# A minibinder against a Rhodocyclales Hpt domain-containing protein

The starting design was a 69-residue minibinder that laid two helices against an Hpt domain-containing protein from Rhodocyclales.

Starting design: MKREWREAIEQFINWLINEDGEFSEDELLAYISFLAFMSGLGPVLRELYKKAKTEKLKKAIEKVLRRIQ

Target, possibly one domain of the full protein: MPREPAPAPIESAVHFDPAALRHDLFDSTTALFNVLHTVHPWLADIRGQLRGAVDAGDTASIATICHKLRGGLAQLRASAAVDLVRQLEAACKADLNATLASDNSELLELEAELEALSAELAQFLALR

The predicted pose of the binder on its target:
């Protein structure tokens, strides 16, 4: 048996930083949960917008959606997602008229991270 | 999904209005800034401004609105 326990699920598997976020909200658990309750459906909506823009081949819309994602993800302290969305945003802005391939590795990596974040938010909200 | 998002925003707004006397200016700015990024910003914050009952809350909303211009 390992002598040191594995890191708590929050630290080892967290796609956002709820402790840092709670601190940003002046240690208010009520504020934290109010924010997370609004973030979870926001993330679901904007993930759908991203997939829709990709399916439509609308690179300019993808860049706009990435810009919105970056702001919201940064406030959440979701640093892995922020890094991925910055990469995709830059790629789209390099040529707004080019169609982003639906199997683009940066896109798929971002979508996987956002899905994991959404699932983690749901699990965190269910603990209450 | 759009209804759930709208309901969550409205609950957050009601909490701010009912508790704003308990918050410092810094707390209000933080809470309003989180609300702003989720709401499509201008129209929701302007409606919050109309409903705000204190100058402290109105001033905090004005600061956030200026930032998002």
């Amino acid at each position: 048996m390992p002598r040191e326990p594995a890191p708590a699920p929050i630290e080892s598997a967290v796609h956002f930083d709820p402790a840092a976020l709670r601190h940003d909200l002046f240690d208010s658990t009520t504020a934290l949960f109010n924010v997370l309750h609004t973030v979870h459906p926001w993330l679901a909506d904007i993930r759908g917008q991203l997939r829709g823009a990709v399916d439509a081949g609308d690179t300019a819309s993808i860049a706009t959606i990435c810009h919105k994602l970056r702001g919201g993800l940064a406030q959440l302290r979701a640093s892995a997602a922020v890094d991925l969305v910055r990469q995709l945003e830059a790629a789209c802005k390099a040529d707004l008229n080019a169609t982003l391939a639906s199997d683009n590795s940066e896109l798929l990596e971002l979508e996987a991270e956002l899905e994991a974040l959404s699932a983690e938010l749901a699990q965190f909200l269910a603990l209450r | 999904m759009k209804r759930e998002w709208r309901e969550a925003i409205e609950q957050f707004i009601n909490w701010l209005i009912n508790e704003d006397g308990e918050f410092s200016e810094d707390e209000l700015l933080a809470y309003i800034s989180f609300l702003a990024f989720m709401s499509g910003l201008g129209p929701v914050l302007r409606e919050l401004y109309k409903k705000a009952k204190t100058e402290k809350l109105k001033k905090a909303i004005e600061k956030v609105l200026r930032r998002i211009q």

On binder helix 1, W5 lay against target P41, W42 and D45, A8 against target T38, F12 against target N34 and V35, and W15 against target T30 and A31. Just ahead of this helix, binder M1 touched target A44.

On binder helix 2, D26, E27 and A30 gathered around F26 in a target loop. Binder Y31 touched target L25 and A31 and hydrogen-bonded to the L25 backbone. Further along the helix, F34 met target L21, L25, V35 and Q75, F37 met target W42, G72 and Q75, and M38 met target T38 and V39.

All structures and binding effects here were computed, and it would take experiments to confirm them. Each trial was built on and compared with the baseline, the best design up to that point.

## The binding face of the two helices

Trial 1 combined F12S with A30G and came out far behind in the prediction. No reliable bound arrangement emerged. Serine removed the ring that had covered target N34 and V35, while glycine removed a methyl group beside target F26 and may have loosened helix 2. Either could have been responsible, and neither was kept.

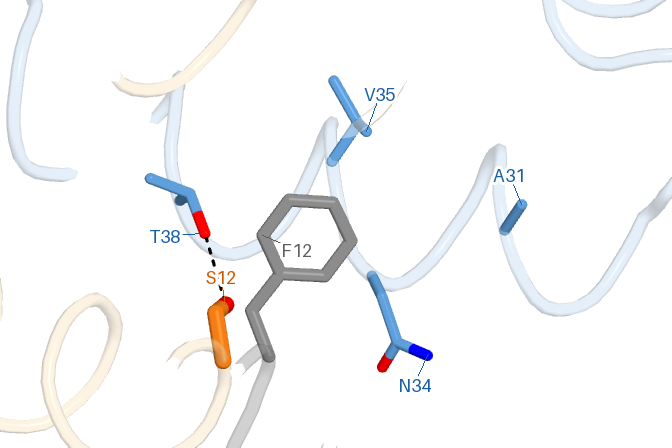
F12S near target A31, N34, V35 and T38, with the old side chain in gray, the new one in orange and target residues in blue. Throughout, dashed lines are the polar contacts of just the one model drawn; the description keeps to bonds found in a majority of the models.

In trial 2, F37K was predicted to be harmless, though no improvement. Lysine still reached target Q75 but gave up the ring's contacts with target W42 and G72. Binder F34 also lost target L25, and binder M38 lost target T38. The contacts did not explain why these losses cost so little, and the baseline kept F37.

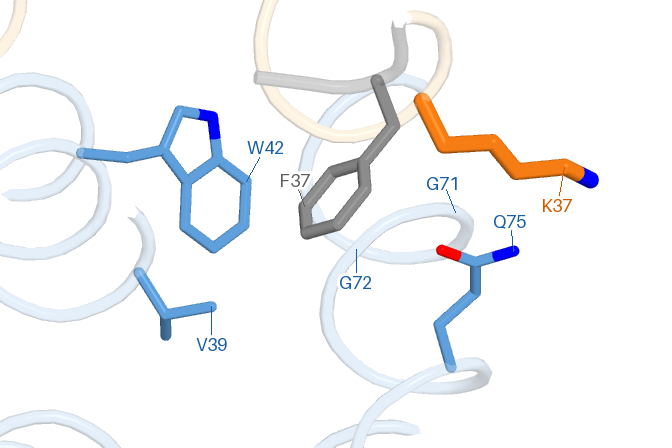
F37K with target V39, W42, G71, G72 and Q75.

Trial 3 paired M1F with F12E, and the predicted effect was strongly negative. The binder could not be placed with confidence, so it was unclear whether F1 could take over the methionine's contact with target A44. A charge facing the nonpolar target V35 was a plausible cost of F12E, but the substitutions were not separated. Both were dropped.

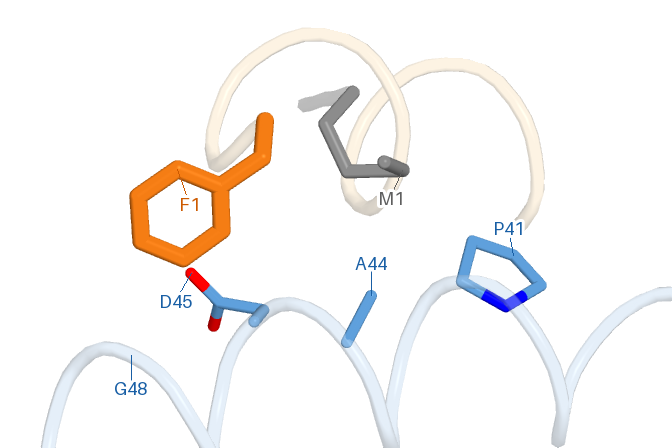
M1F with target P41, A44, D45 and G48.

With A8Q and E27L, trial 4 underperformed in silico by a wide margin and was discarded. Binder A8 had sat against target T38 and binder E27 against target F26, but the variant had no dependable pose. Glutamine may have been too long for the alanine's space, although the leucine could also have contributed.

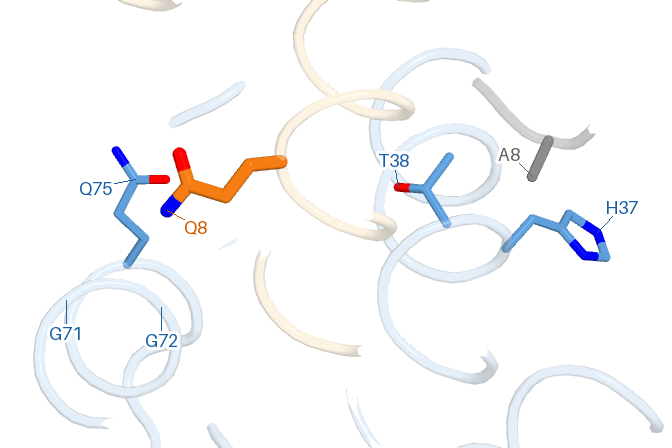
A8Q, with the variant overlaid on the earlier pose and target H37, T38, G71, G72 and Q75 drawn.

Trial 5 introduced F12R and F34K and was predicted to bind far worse. Both rings had touched target V35, and binder F34 had also reached target L21 and L25. No convincing complex formed in the model, perhaps because burying positive charges against this hydrophobic surface would strip them of water with little in return. The starting design remained the baseline.

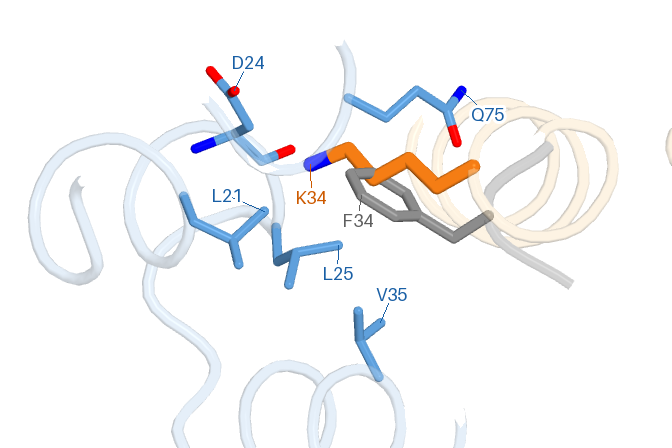
F34K, with the variant overlaid on the earlier pose beside target L21, D24, L25, V35 and Q75.

In trial 6, W5L and M38F together came out ahead in the prediction. Binder L5 kept target P41 and W42 and exchanged target D45 for T38. Binder F38 kept target V39 and exchanged target T38 for W42 and G72. A rigid ring may have fitted the space beside a tryptophan and a glycine better than methionine did, but the gain could only be assigned to the pair. Both entered the baseline.

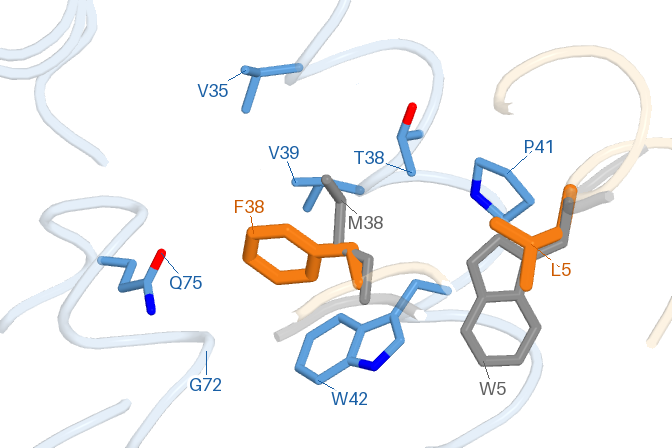
M38F and W5L with target V35, T38, V39, P41, W42, G72 and Q75.

F38K, in trial 7, was predicted to be very harmful. Lysine still lay against target V39 and W42 but lost target G72. Binder F12 gained target T38, and the backbone of binder S33 formed a hydrogen bond to target Q75, yet these additions did not compensate. The likely cost was a charged group in a nonpolar site, and F38 stayed.

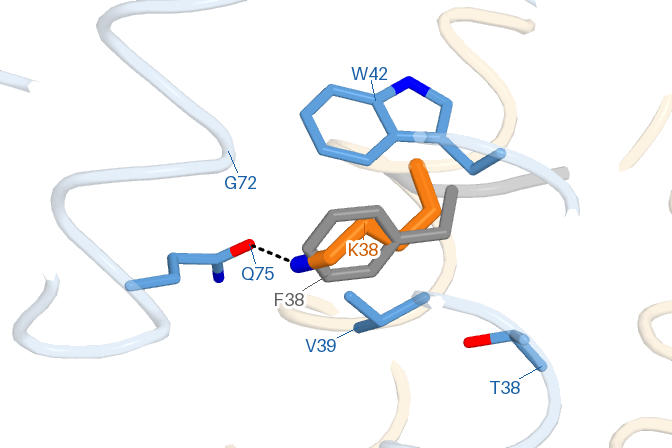
F38K with target T38, V39, W42, G72 and Q75.

## Helix 1 and the N-terminal loop

Trial 8 tested E4A, which had a large negative predicted effect. Glutamate had only grazed target P41, but the binder shifted and the alanine ended up against target N34. Binder L5 lost target P41 and W42, and binder A8 lost target T38. Instead, binder M1 met target H37, and binder Q11 and F23 met the target's own M1. The glutamate's slight contact did not explain such a rearrangement, and the variant was set aside.

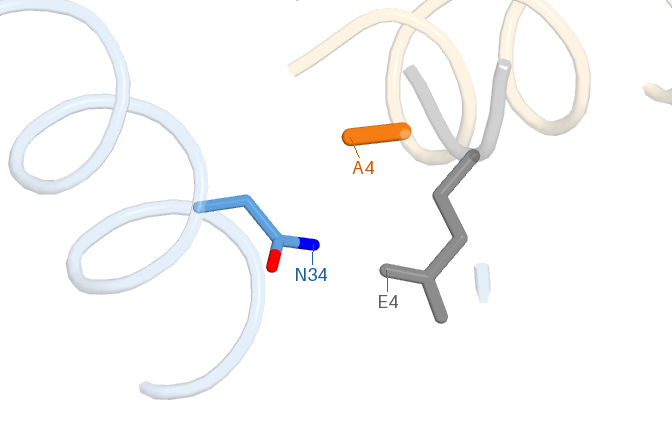
E4A beside target N34, with the old binder overlaid on the new pose.

The W15L variant of trial 9 was predicted to bind much worse and was not kept. In the baseline, the tryptophan spanned target T30, A31 and N34, whereas with leucine the binder's placement became uncertain. Hydrophobic character alone was apparently insufficient where a broad, flat ring had covered a turn of target helix.

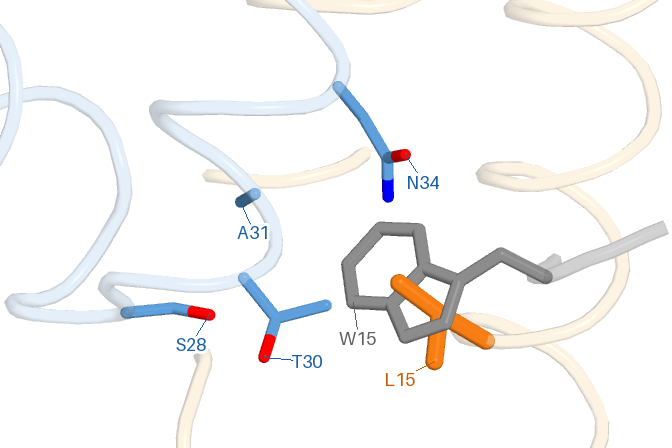
W15L, with the variant overlaid on the earlier pose near target S28, T30, A31 and N34.

Trial 10 made W15S and fell far behind in the prediction. The small polar side chain offered little surface to target T30, A31 and N34, and again no trustworthy pose emerged. Together with the leucine result, this suggested that the site depended on the size and shape of the indole. W15 was retained.

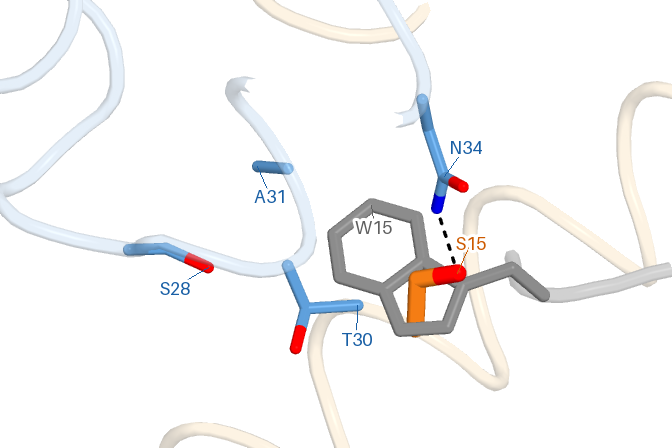
W15S with target S28, T30, A31 and N34.

In trial 11, F12L underperformed heavily in silico. Without the ring against target N34 and V35, the model could not settle on a bound position. Earlier substitutions at binder position 12 had come in pairs, but this one stood alone and remained hydrophobic, pointing to a need for phenylalanine's reach or flat face. The baseline was unchanged.

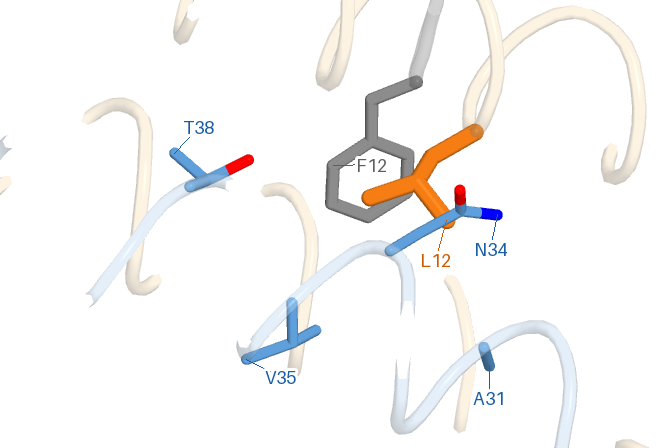
F12L, with the variant overlaid on the earlier pose near target A31, N34, V35 and T38.

K2S, in trial 12, was predicted to be helpful. Lysine in this binder loop had scarcely reached target D45, despite their opposite charges. Serine hydrogen-bonded to that aspartate through both its backbone and its side chain, so a short donor may have suited the geometry better than a long, mobile one. S2 was carried forward.

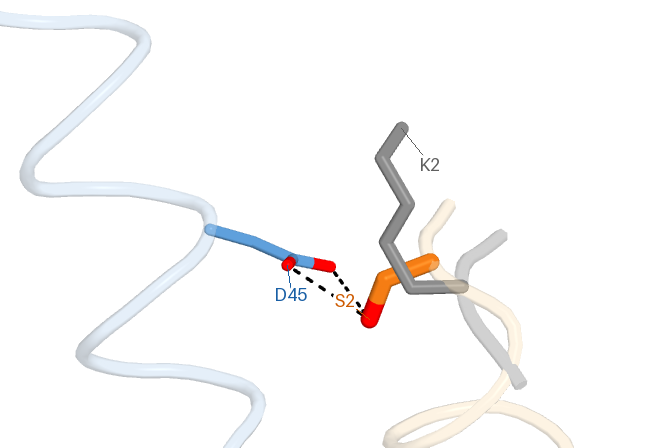
K2S with target D45.

## The helix 2 aromatics and the edges of the interface

Trial 13 combined Y31V with F34H, and the predicted effect was negative. Valine lost the hydrogen bond to the target L25 backbone and only brushed target L25 and A31. Histidine kept target L21, L25 and Q75, adding a hydrogen bond to the last, but lost target V35. Elsewhere, binder L35 gained target T38 and binder F38 gained target L76, while binder F37 lost target G72. The new contacts seemingly failed to repay the lost ones, and the pair was dropped.

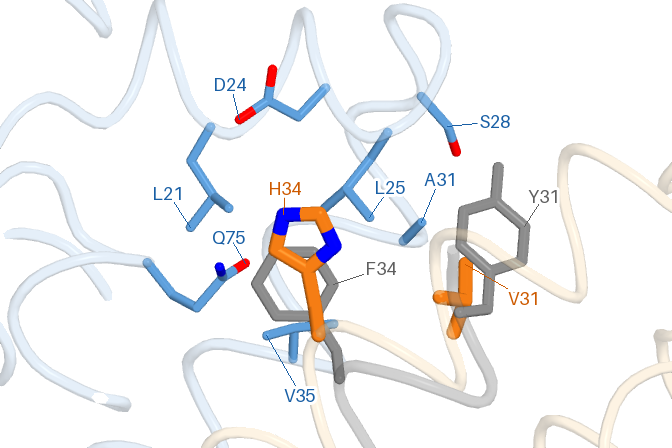
F34H and Y31V with target L21, D24, L25, A31, V35 and Q75.

In trial 14, F34Y outperformed the baseline in silico and was adopted. Tyrosine touched the same target residues as phenylalanine, namely L21, L25, V35 and Q75, so the contacts did not account for the gain. One possibility was that the ring preserved the hydrophobic fit while its hydroxyl suited the polar edge near target D24.

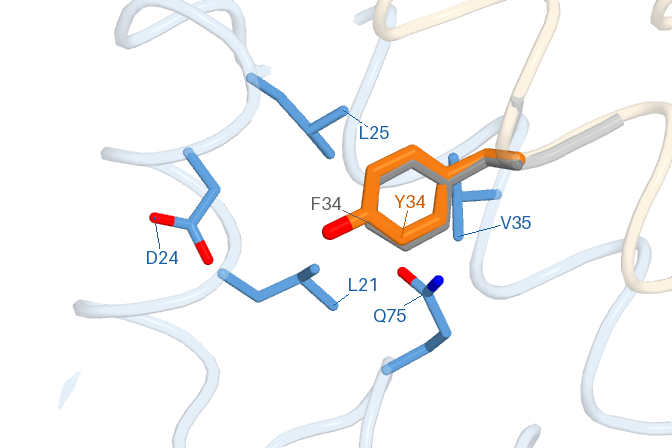
F34Y with target L21, D24, L25, V35 and Q75.

Trial 15 brought in A8S and E27K, which were predicted to be very harmful together. Lysine still touched target F26, but serine held no lasting contact where alanine had met target H37 and T38. The binder moved, so that its S2 lost both hydrogen bonds to target D45 and its L5 left target P41. Binder W15 picked up target S28, and binder Y31 touched target V35 and hydrogen-bonded to target N34. A polar group may have disturbed the close fit at position 8, though the charge reversal could not be ruled out. Neither was kept.

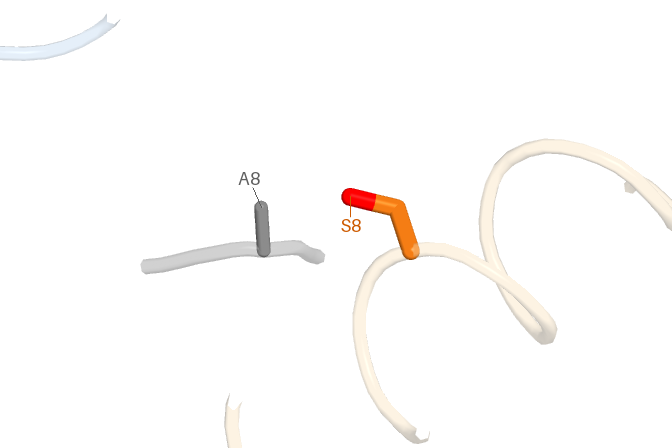
A8S, with the old binder overlaid on the new pose and no target residue near enough to draw.

With Y31M and F37L, trial 16 was predicted to bind worse. Methionine kept target A31 but lost both the packing and the backbone hydrogen bond at target L25. Leucine kept target Q75 but lost target G71 and G72. Binder Y34 traded target L21 for packing and a hydrogen bond with target D24, and binder F38 lost target Q75. Because position 37 had earlier tolerated lysine, Y31M was the likelier cause, although it was never tested alone. The baseline stood.

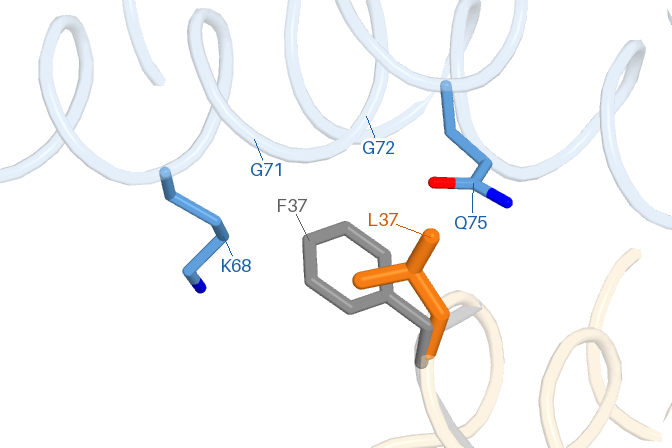
F37L with target K68, G71, G72 and Q75.

Trial 17 paired E4A with L5A and came out ahead in the prediction. Binder A4, like the glutamate, only grazed target P41, while binder A5 kept target P41 and lost target W42. The hydrogen bonds from binder S2 to target D45 and from binder Q11 to target H37 disappeared. On binder helix 2, however, Y31 gained target F26, F37 gained target W42 and F38 gained target T38. Trimming helix 1 may have let helix 2 settle closer. Both substitutions were kept, and the contrast with trial 8 suggested that the effect of E4A depended on the surrounding sequence.

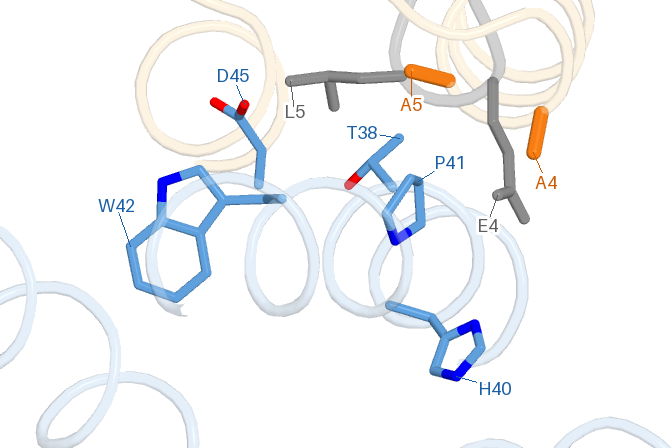
L5A and E4A with target T38, H40, P41, W42 and D45.

## The interface as a whole

The best design was that of trial 17, which differed from the start by K2S, E4A, W5A, F34Y and M38F. It was predicted to bind far better than the starting design, and its interface was modelled with confidence.

Final design: MSRAAREAIEQFINWLINEDGEFSEDELLAYISYLAFFSGLGPVLRELYKKAKTEKLKKAIEKVLRRIQ

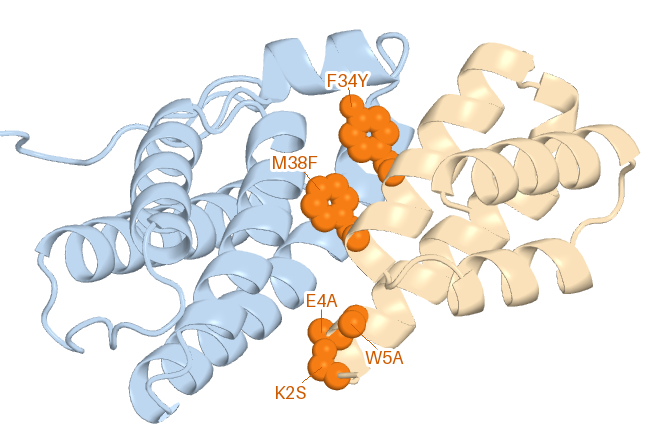
The final complex, with the target in pale blue, the binder in pale orange and side chains that differ from the start as orange spheres.

The predictions favored a binder that covered the target's largely nonpolar helical surface with aromatic rings. On helix 1, that meant F12 over target N34 and V35, and W15 over target T30, A31 and N34. Leucine could replace neither. On helix 2, they favored Y34 against target L21, L25, V35 and Q75, and F38 among target V35, T38, V39, W42, G72 and Q75. Paired substitutions gave less direct support for binder Y31, with its hydrogen bond to the target L25 backbone, and for a small alanine at binder position 8.

Near the binder's N-terminus, the predictions favored small side chains, with serine at position 2 and alanines together at 4 and 5, even though the serine's hydrogen bonds did not persist. Binder position 37 tolerated lysine in the starting design. The changes to avoid were shrinking the rings at binder positions 12 and 15, placing a charge at 38 and, on the evidence of pairs alone, placing a charge at 12 or 34 or replacing A8, E27 or Y31.